The target is a DUF2190 family protein from Kocuria rhizophila, possibly a single domain of it. The binder was a nanobody, numbered sequentially along its chain. All structures and binding outcomes were computed, not measured.

Target sequence: MAYQSNPVFEYFNDSDRLTCLAGEDLVGKTFVKLAPSTNPQVPAVVPCAAGDRPFGVAQCDKKKGEKVTVYRRGVVSVTASAALTAGKIATAGANGKAAASTDNTGYGFVLADTANGDDAAVALAL

Starting nanobody: EVQLVESGGGLVQAGGSLRLSCVASGITLEDNLNAWYRQPPGNERDWVATIIRRGTYYADSVKGRFTVSRDNAKNTLYLQMNSLEPEDTATYYCWDMNNQIWGQGTLVTVSS

Backbone model:
């Protein structure tokens, strides 16, 4: 890929990804959720709000209508919305950033201590 | 029916070893995120160890002493606990993140 803004870092070489349509502007390294697609053969995604069930992580910044790579599996960077401790279960927080689960349910696992606003290493289980 | 069943807990002297097992039924553990957590008496559930497709990760308090592993043919998650300390006394739970399923726990008591 040529220039990419705010790109995901893959911590291992075995991430799974899918090409989707951006249903809205997307920020890389944030959780996204499924949305109705104008092309039935290509899923569409939009940013998660806090508590939303994610479909994956946007690979980089994209404008509405552009194709976006979405990570579905693997260990990828996700922007933290708070300080996170290794061992925390991750959920979608505000603006699709990684937040710690309060009920031991979630869609990712934090592998290393991470400061608020930094990139967390998140093992995805979507 | 989907369940995780832990076994192998018990009473052990400080410095001893135990191996915990977690047998899954109704789901396949291969390639899932599986973890061990422990809950000391009167305390919150703490993370112990995690296994993902090609890696293992440990809480600082157990690093070098505990080893998590998985036998995909037996659909079983293991925790090998060596050099046990009284602070390791807890109920140990296995977890599968992909299915959001916890086991019911196995008690480990480490006496001095």
């Amino acid at each position: 890929m040529a220039y990419q803004s705010n790109p995901v870092f893959e911590y291992f070489n075995d991430s799974d990804r899918l090409t989707c349509l951006a249903g809205e502007d997307l920020v890389g390294k944030t959780f996204v959720k499924l949305a109705p697609s104008t092309n039935p053969q290509v899923p569409a995604v939009v940013p998660c709000a806090a508590g939303d069930r994610p479909f994956g992580v946007a690979q980089c910044d994209k404008k509405k209508g552009e194709k976006v790579t979405v990570y579905r599996r693997g260990v990828v960077s996700v922007t933290a919305s708070a300080a996170l401790t290794a061992g925390k279960i991750a959920t979608a927080g505000a603006n699709g950033k990684a937040a710690a689960s309060t009920d031991n349910t979630g869609y990712g696992f934090v592998l290393a201590d991470t400061a608020n606003g930094d990139d967390a290493a998140v093992a995805l289980a979507l | 029916e989907v369940q995780l069943v832990e076994s192998g807990g018990g009473l052990v002297q400080a410095g001893g070893s135990l191996r915990l097992s977690c047998v899954a039924s109704g789901i396949t553990l291969e390639d899932n995120l599986n973890a061990w957590y422990r809950q000391p008496p009167g305390n919150e559930r703490d993370w112990v160890a995690t296994i993902i497709r090609r890696g293992t990760y440990y809480a600082d308090s157990v690093k070098g002493r505990f080893t998590v592993s998985r036998d995909n043919a037996k659909n079983t998650l293991y925790l090998q606990m060596n050099s046990l300390e009284p602070e390791d006394t807890a109920t140990y739970y296995c977890w599968d993140m992909n299915n959001q399923i916890w086991g019911q726990g196995t008690l480990v008591t480490v006496s001095s």

The target site combined strand residues, including Arg73, Ile89 and Phe109, with loop residues such as Asp14, Gly87's neighbour Ala86, and Leu111. Each design changed the nanobody template, meaning the best design so far.

## Design 1

D31Q was predicted to perform like the template. In CDR1, Asp31 had formed a salt bridge and a backbone hydrogen bond with target Arg73. Gln31 offered only a hydrogen bond, suggesting that the charge was dispensable here. The change was not retained.

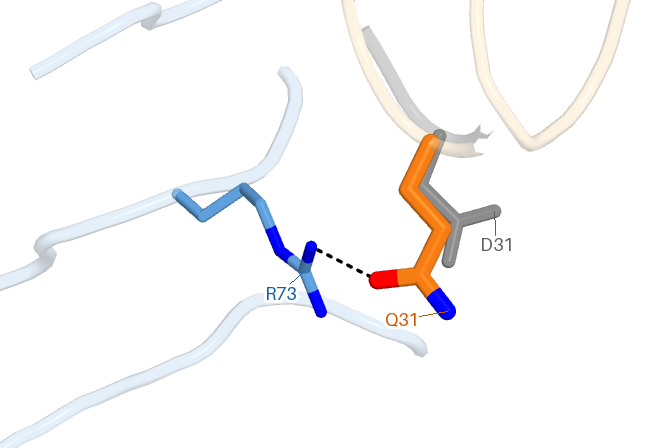
D31Q beside target Arg73, with the old side chain gray, the new one orange and target residues blue. Here and below, any dashes link polar atoms that lie close in one sampled model; the text follows the consensus of the predictions, so the two can differ.

## Design 2

The T50Y+M97W variant appeared in prediction to bind far less strongly than the template. Thr50 (CDR2) and Met97 (CDR3) had both rested on target Phe109, with Met97 also reaching Tyr107, Gly108 and Ala125. No reliable pose emerged; either larger ring may have crowded this surface.

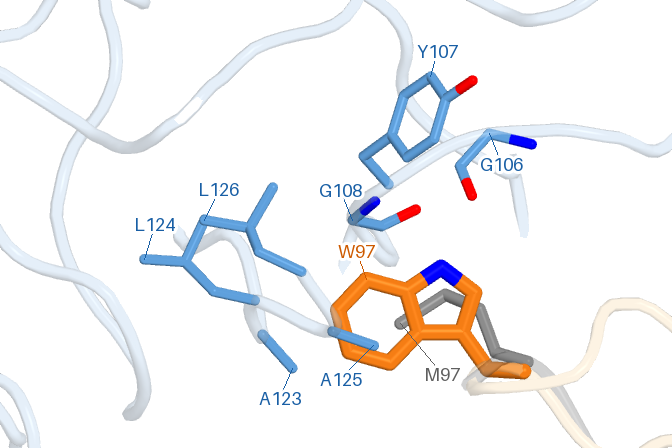
M97W laid onto the earlier pose, near target Gly106 to Gly108 and Ala123 to Leu126.

## Design 3

L33N+M97L left predicted binding about unchanged. CDR1 position 33 traded packing on target Phe109 for a hydrogen bond to the Ala123 backbone. Leu97 kept most of methionine's hydrophobic contacts, exchanging target Tyr107 for Ile89. The pair was tolerated but not retained.

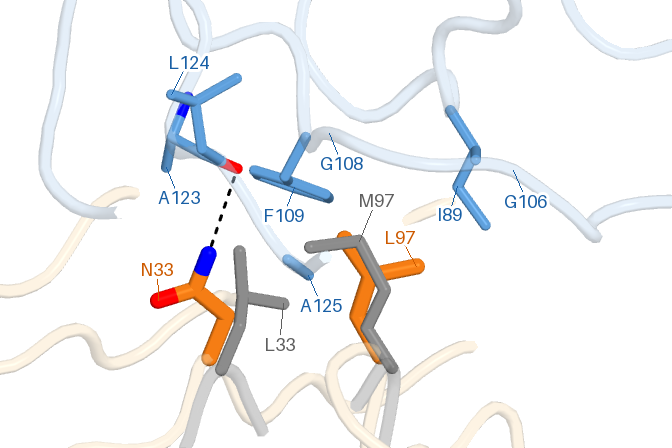
M97L and L33N near target Ile89, Phe109, Ala123 and Ala125.

## Design 4

R53L underperformed the template in prediction. Arg53 in CDR2 had packed against target Asp14, forming a salt bridge and a hydrogen bond to its backbone, whereas Leu53 hardly reached it. That loss apparently outweighed any relief from removing a positive charge near target Arg73.

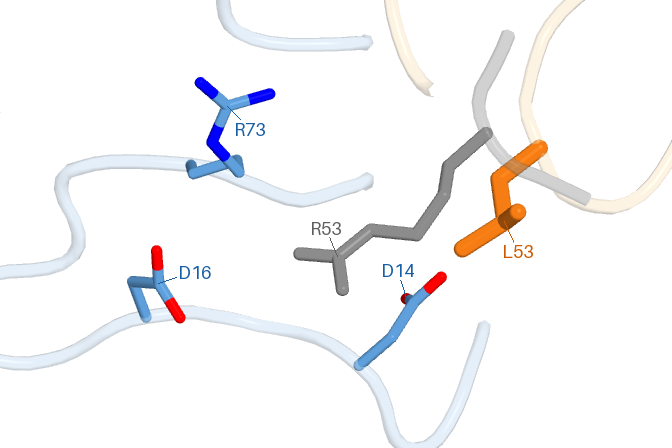
R53L with target Asp14, Asp16 and Arg73.

## Design 5

The D31G+N99H variant was expected to bind less strongly than the template. Gly31 all but lost target Arg73, while CDR3 position 99 made no lasting contact in either form. Binder Trp102 also left target Asn104. Losing Arg73 was a plausible cause, although the changes were not separated.

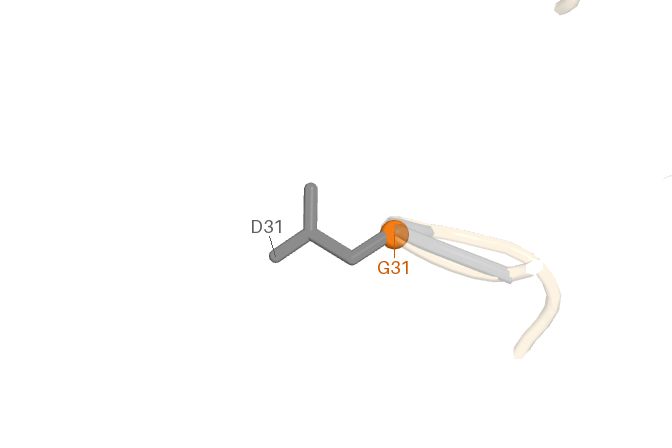
D31G, with the old binder laid onto the new pose and no target residue close enough to draw.

## Design 6

G55R gave a far better predicted binder. Gly55 in CDR2 had made no steady contact, but Arg55 lay against target Phe12 and took over binder Arg54's salt bridge to target Asp14. Arginine's long chain and positive tip seemed well suited to these aromatic and acidic neighbours. Binder Trp102 also gained a hydrogen bond to the target Asn104 backbone. This design became the template.

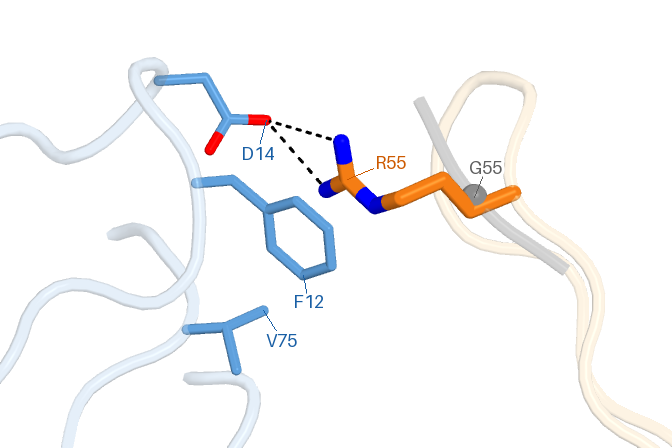
G55R with target Phe12, Asp14 and Val75.

## Design 7

Y57W+N98F fell far below the template in prediction. In CDR2, Trp57 kept tyrosine's contact with target Leu111 and added Phe12. In CDR3, however, Phe98 only grazed target Ala125, against which Asn98 had packed, and the Trp102 hydrogen bond disappeared. Neither change could be blamed individually.

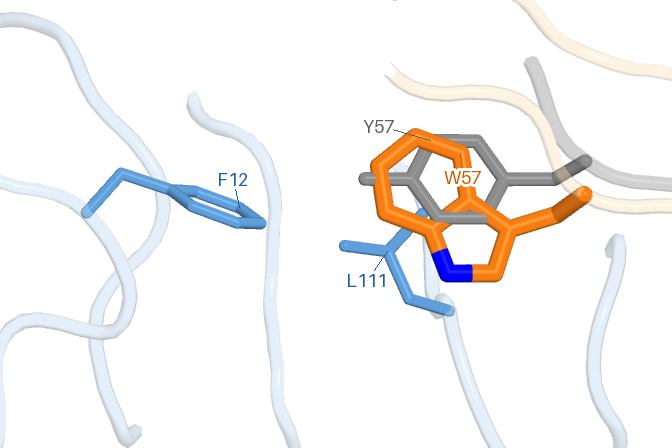
Y57W with target Phe12 and Leu111.

## Design 8

The R55E variant was modelled as binding far less strongly than the template. Glu55 still lay against target Phe12 but could not form the salt bridge, and brought a like charge toward target Asp14. Extra packing elsewhere did not compensate, pointing to the importance of the positive charge.

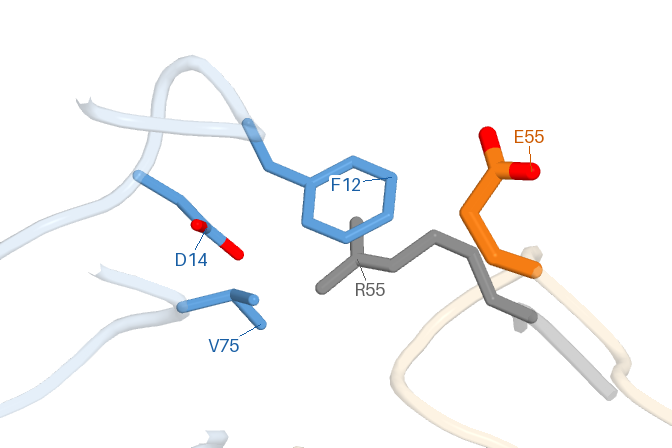
R55E with target Phe12, Asp14 and Val75.

## Design 9

D31Q+I52V gave a far worse predicted binder. Gln31 lost the backbone hydrogen bond to target Arg73. In CDR2, the shorter Val52 gave up isoleucine's faint contacts with target Leu111 and Ala123, and the Trp102 hydrogen bond vanished. D31Q alone had been neutral on the earlier template, which suggested, without proving, a cost from I52V or the combination.

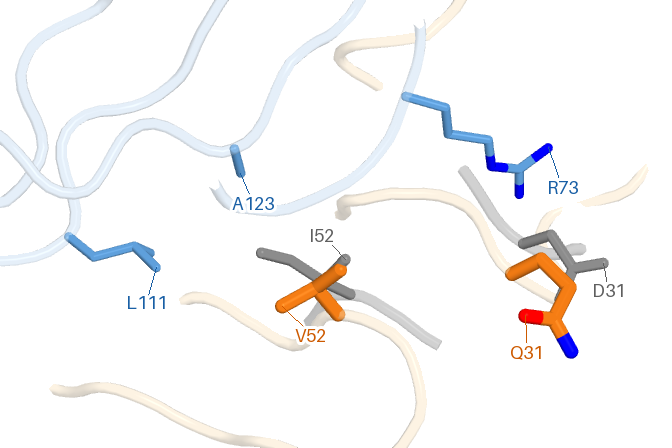
D31Q and I52V with target Arg73, Leu111 and Ala123.

## Design 10

M97F substantially underperformed the template in prediction. Phe97 reached target Ile89, Gly106 and Tyr107 but lost methionine's contact with Phe109. Binder Asn98 and Trp102 also came away from target Ala125 and Asn104, respectively. A rigid ring may have displaced CDR3 where a flexible aliphatic chain had fitted.

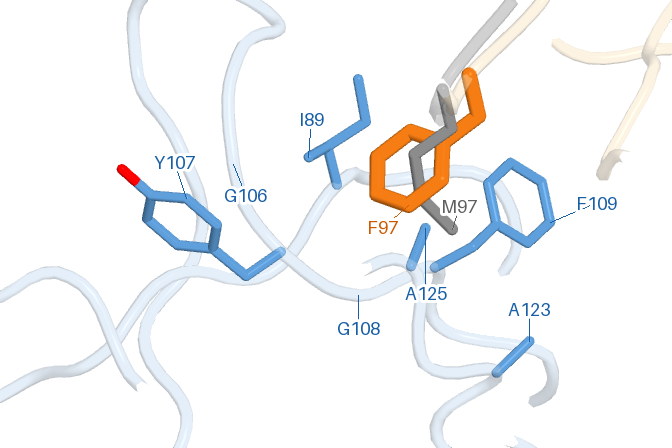
M97F among target Ile89, Gly106 to Phe109, Ala123 and Ala125.

## Design 11

The R55P variant was predicted to bind much more weakly than the template. Pro55 preserved packing on target Phe12 but lost the Asp14 salt bridge. As with glutamate, the Phe12 contact alone seemed insufficient, although proline may also have constrained the loop.

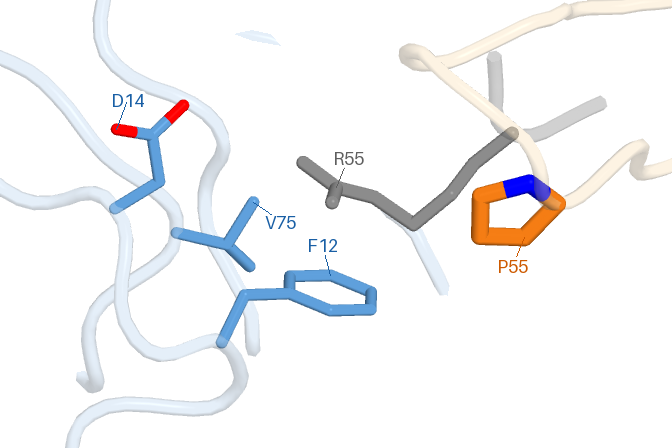
R55P with target Phe12, Asp14 and Val75.

## Design 12

I52L gave a worse predicted binder. Leu52 exchanged marginal contacts with target Leu111 and Ala123 for an equally marginal one with Val75, and binder Asn98 left target Ala125. These small shifts did not clearly explain the decline.

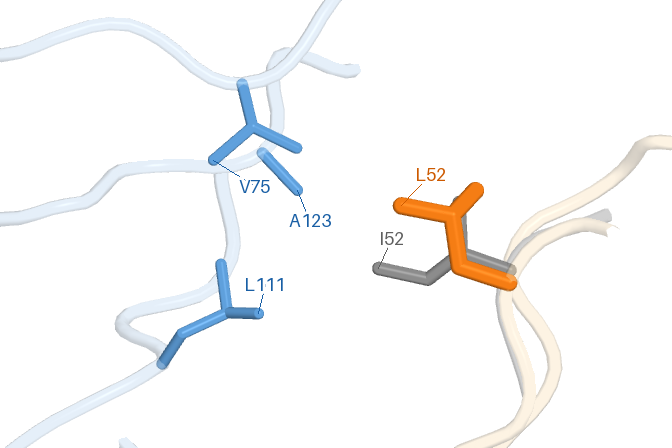
I52L with target Val75, Leu111 and Ala123.

## Design 13

T50S+Y57F underperformed the template in prediction. Ser50 still touched target Phe109, and Phe57 kept Leu111 while adding Phe12, but binder Asn98 again lost target Ala125. The contacts did not reveal whether the missing threonine methyl or tyrosine hydroxyl mattered.

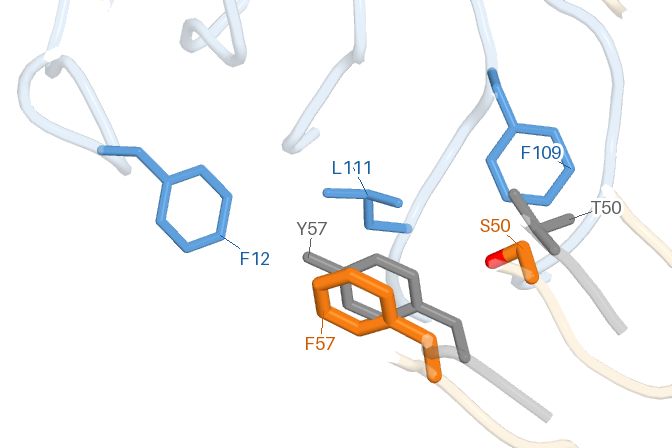
Y57F and T50S with target Phe12, Phe109 and Leu111.

## Design 14

The I52W variant appeared in prediction to bind far less strongly than the template. Unlike the loosely placed isoleucine, Trp52 packed against target Phe12, Gly74 and Val75, though it formed no hydrogen bond. The added contact did not explain the loss; the bulky indole may have fitted poorly.

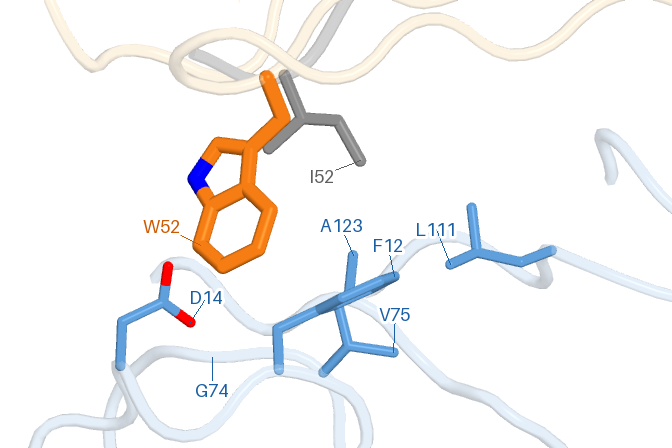
I52W among target Phe12, Asp14, Gly74, Val75, Leu111 and Ala123.

## Design 15

W95L gave a better predicted binder. Trp95 in CDR3 had packed on target Ile89, which Leu95 only brushed. Binder Met97 now reached Ile89 instead, and binder Leu33 gained target Ala123 and Ala125. The smaller side chain probably let its neighbours settle closer to the target. This design became the template.

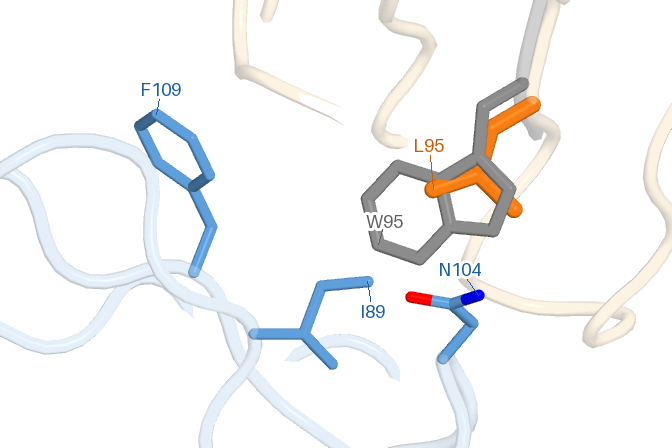
W95L with target Ile89, Asn104 and Phe109.

## Design 16

I52Y+R53I outperformed the template in prediction. Where Ile52 had made only glancing contacts, Tyr52 packed against target Gly74, Val75, Ala123 and Leu124 and hydrogen-bonded to the Gly74 and Leu124 backbones, plausibly through its hydroxyl. Ile53 gave up arginine's salt bridge to target Asp14 but packed on both Asp14 and Arg73, without charge repulsion from the latter. Both changes were retained, and their contributions were not separated.

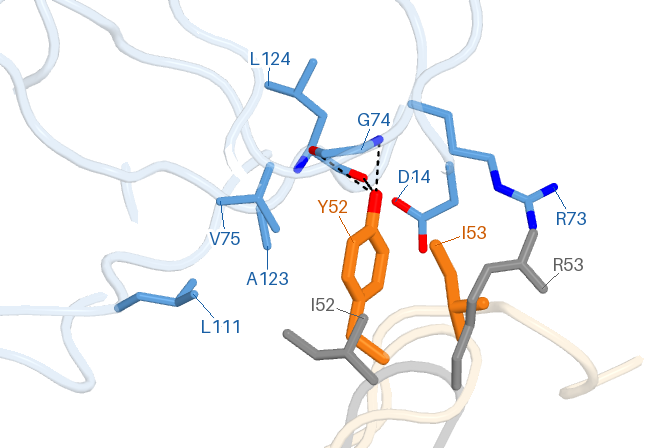
I52Y and R53I with target Asp14, Arg73, Gly74, Val75, Ala123 and Leu124.

## Final design and target preferences

The best design overall carried I52Y+R53I+G55R+W95L. It had a confidently modelled interface and was predicted to bind far better than the starting nanobody.

Final sequence: EVQLVESGGGLVQAGGSLRLSCVASGITLEDNLNAWYRQPPGNERDWVATIYIRRTYYADSVKGRFTVSRDNAKNTLYLQMNSLEPEDTATYYCLDMNNQIWGQGTLVTVSS

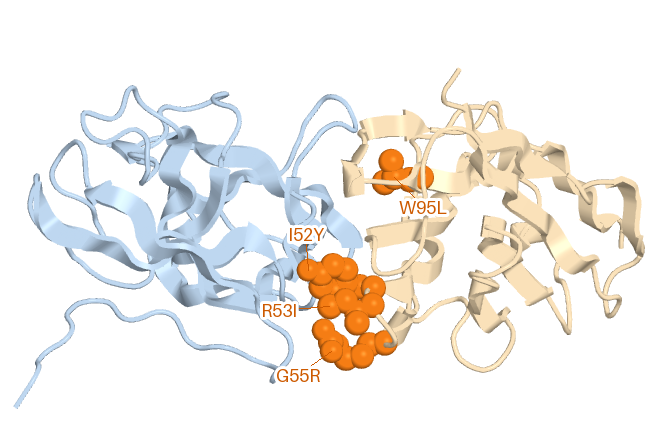
The final complex, with the target pale blue, the binder pale orange and side chains differing from the start as orange spheres.

The predictions favored a hydrophobic core over target Ile89, Phe109 and Ala125, supplied by binder Leu33, Trp47, Thr50 and Met97. Position 97 suited a flexible aliphatic chain, and position 95 did better with leucine than tryptophan. Around this core, binder Tyr37, Gln100 and Trp102 hydrogen-bonded to the target backbone, Tyr57 covered target Leu111, and Asp31 paired with target Arg73.

In CDR2, the clearest preference was for arginine at 55, spanning target Phe12 and Asp14. With that in place, Tyr52 and Ile53 were favored as a pair, combining packing with hydrogen bonds to the target backbone. The predictions argued against acidic or proline residues at 55, leucine or tryptophan at 52, aromatic rings at 97, and adding bulk merely to gain contacts.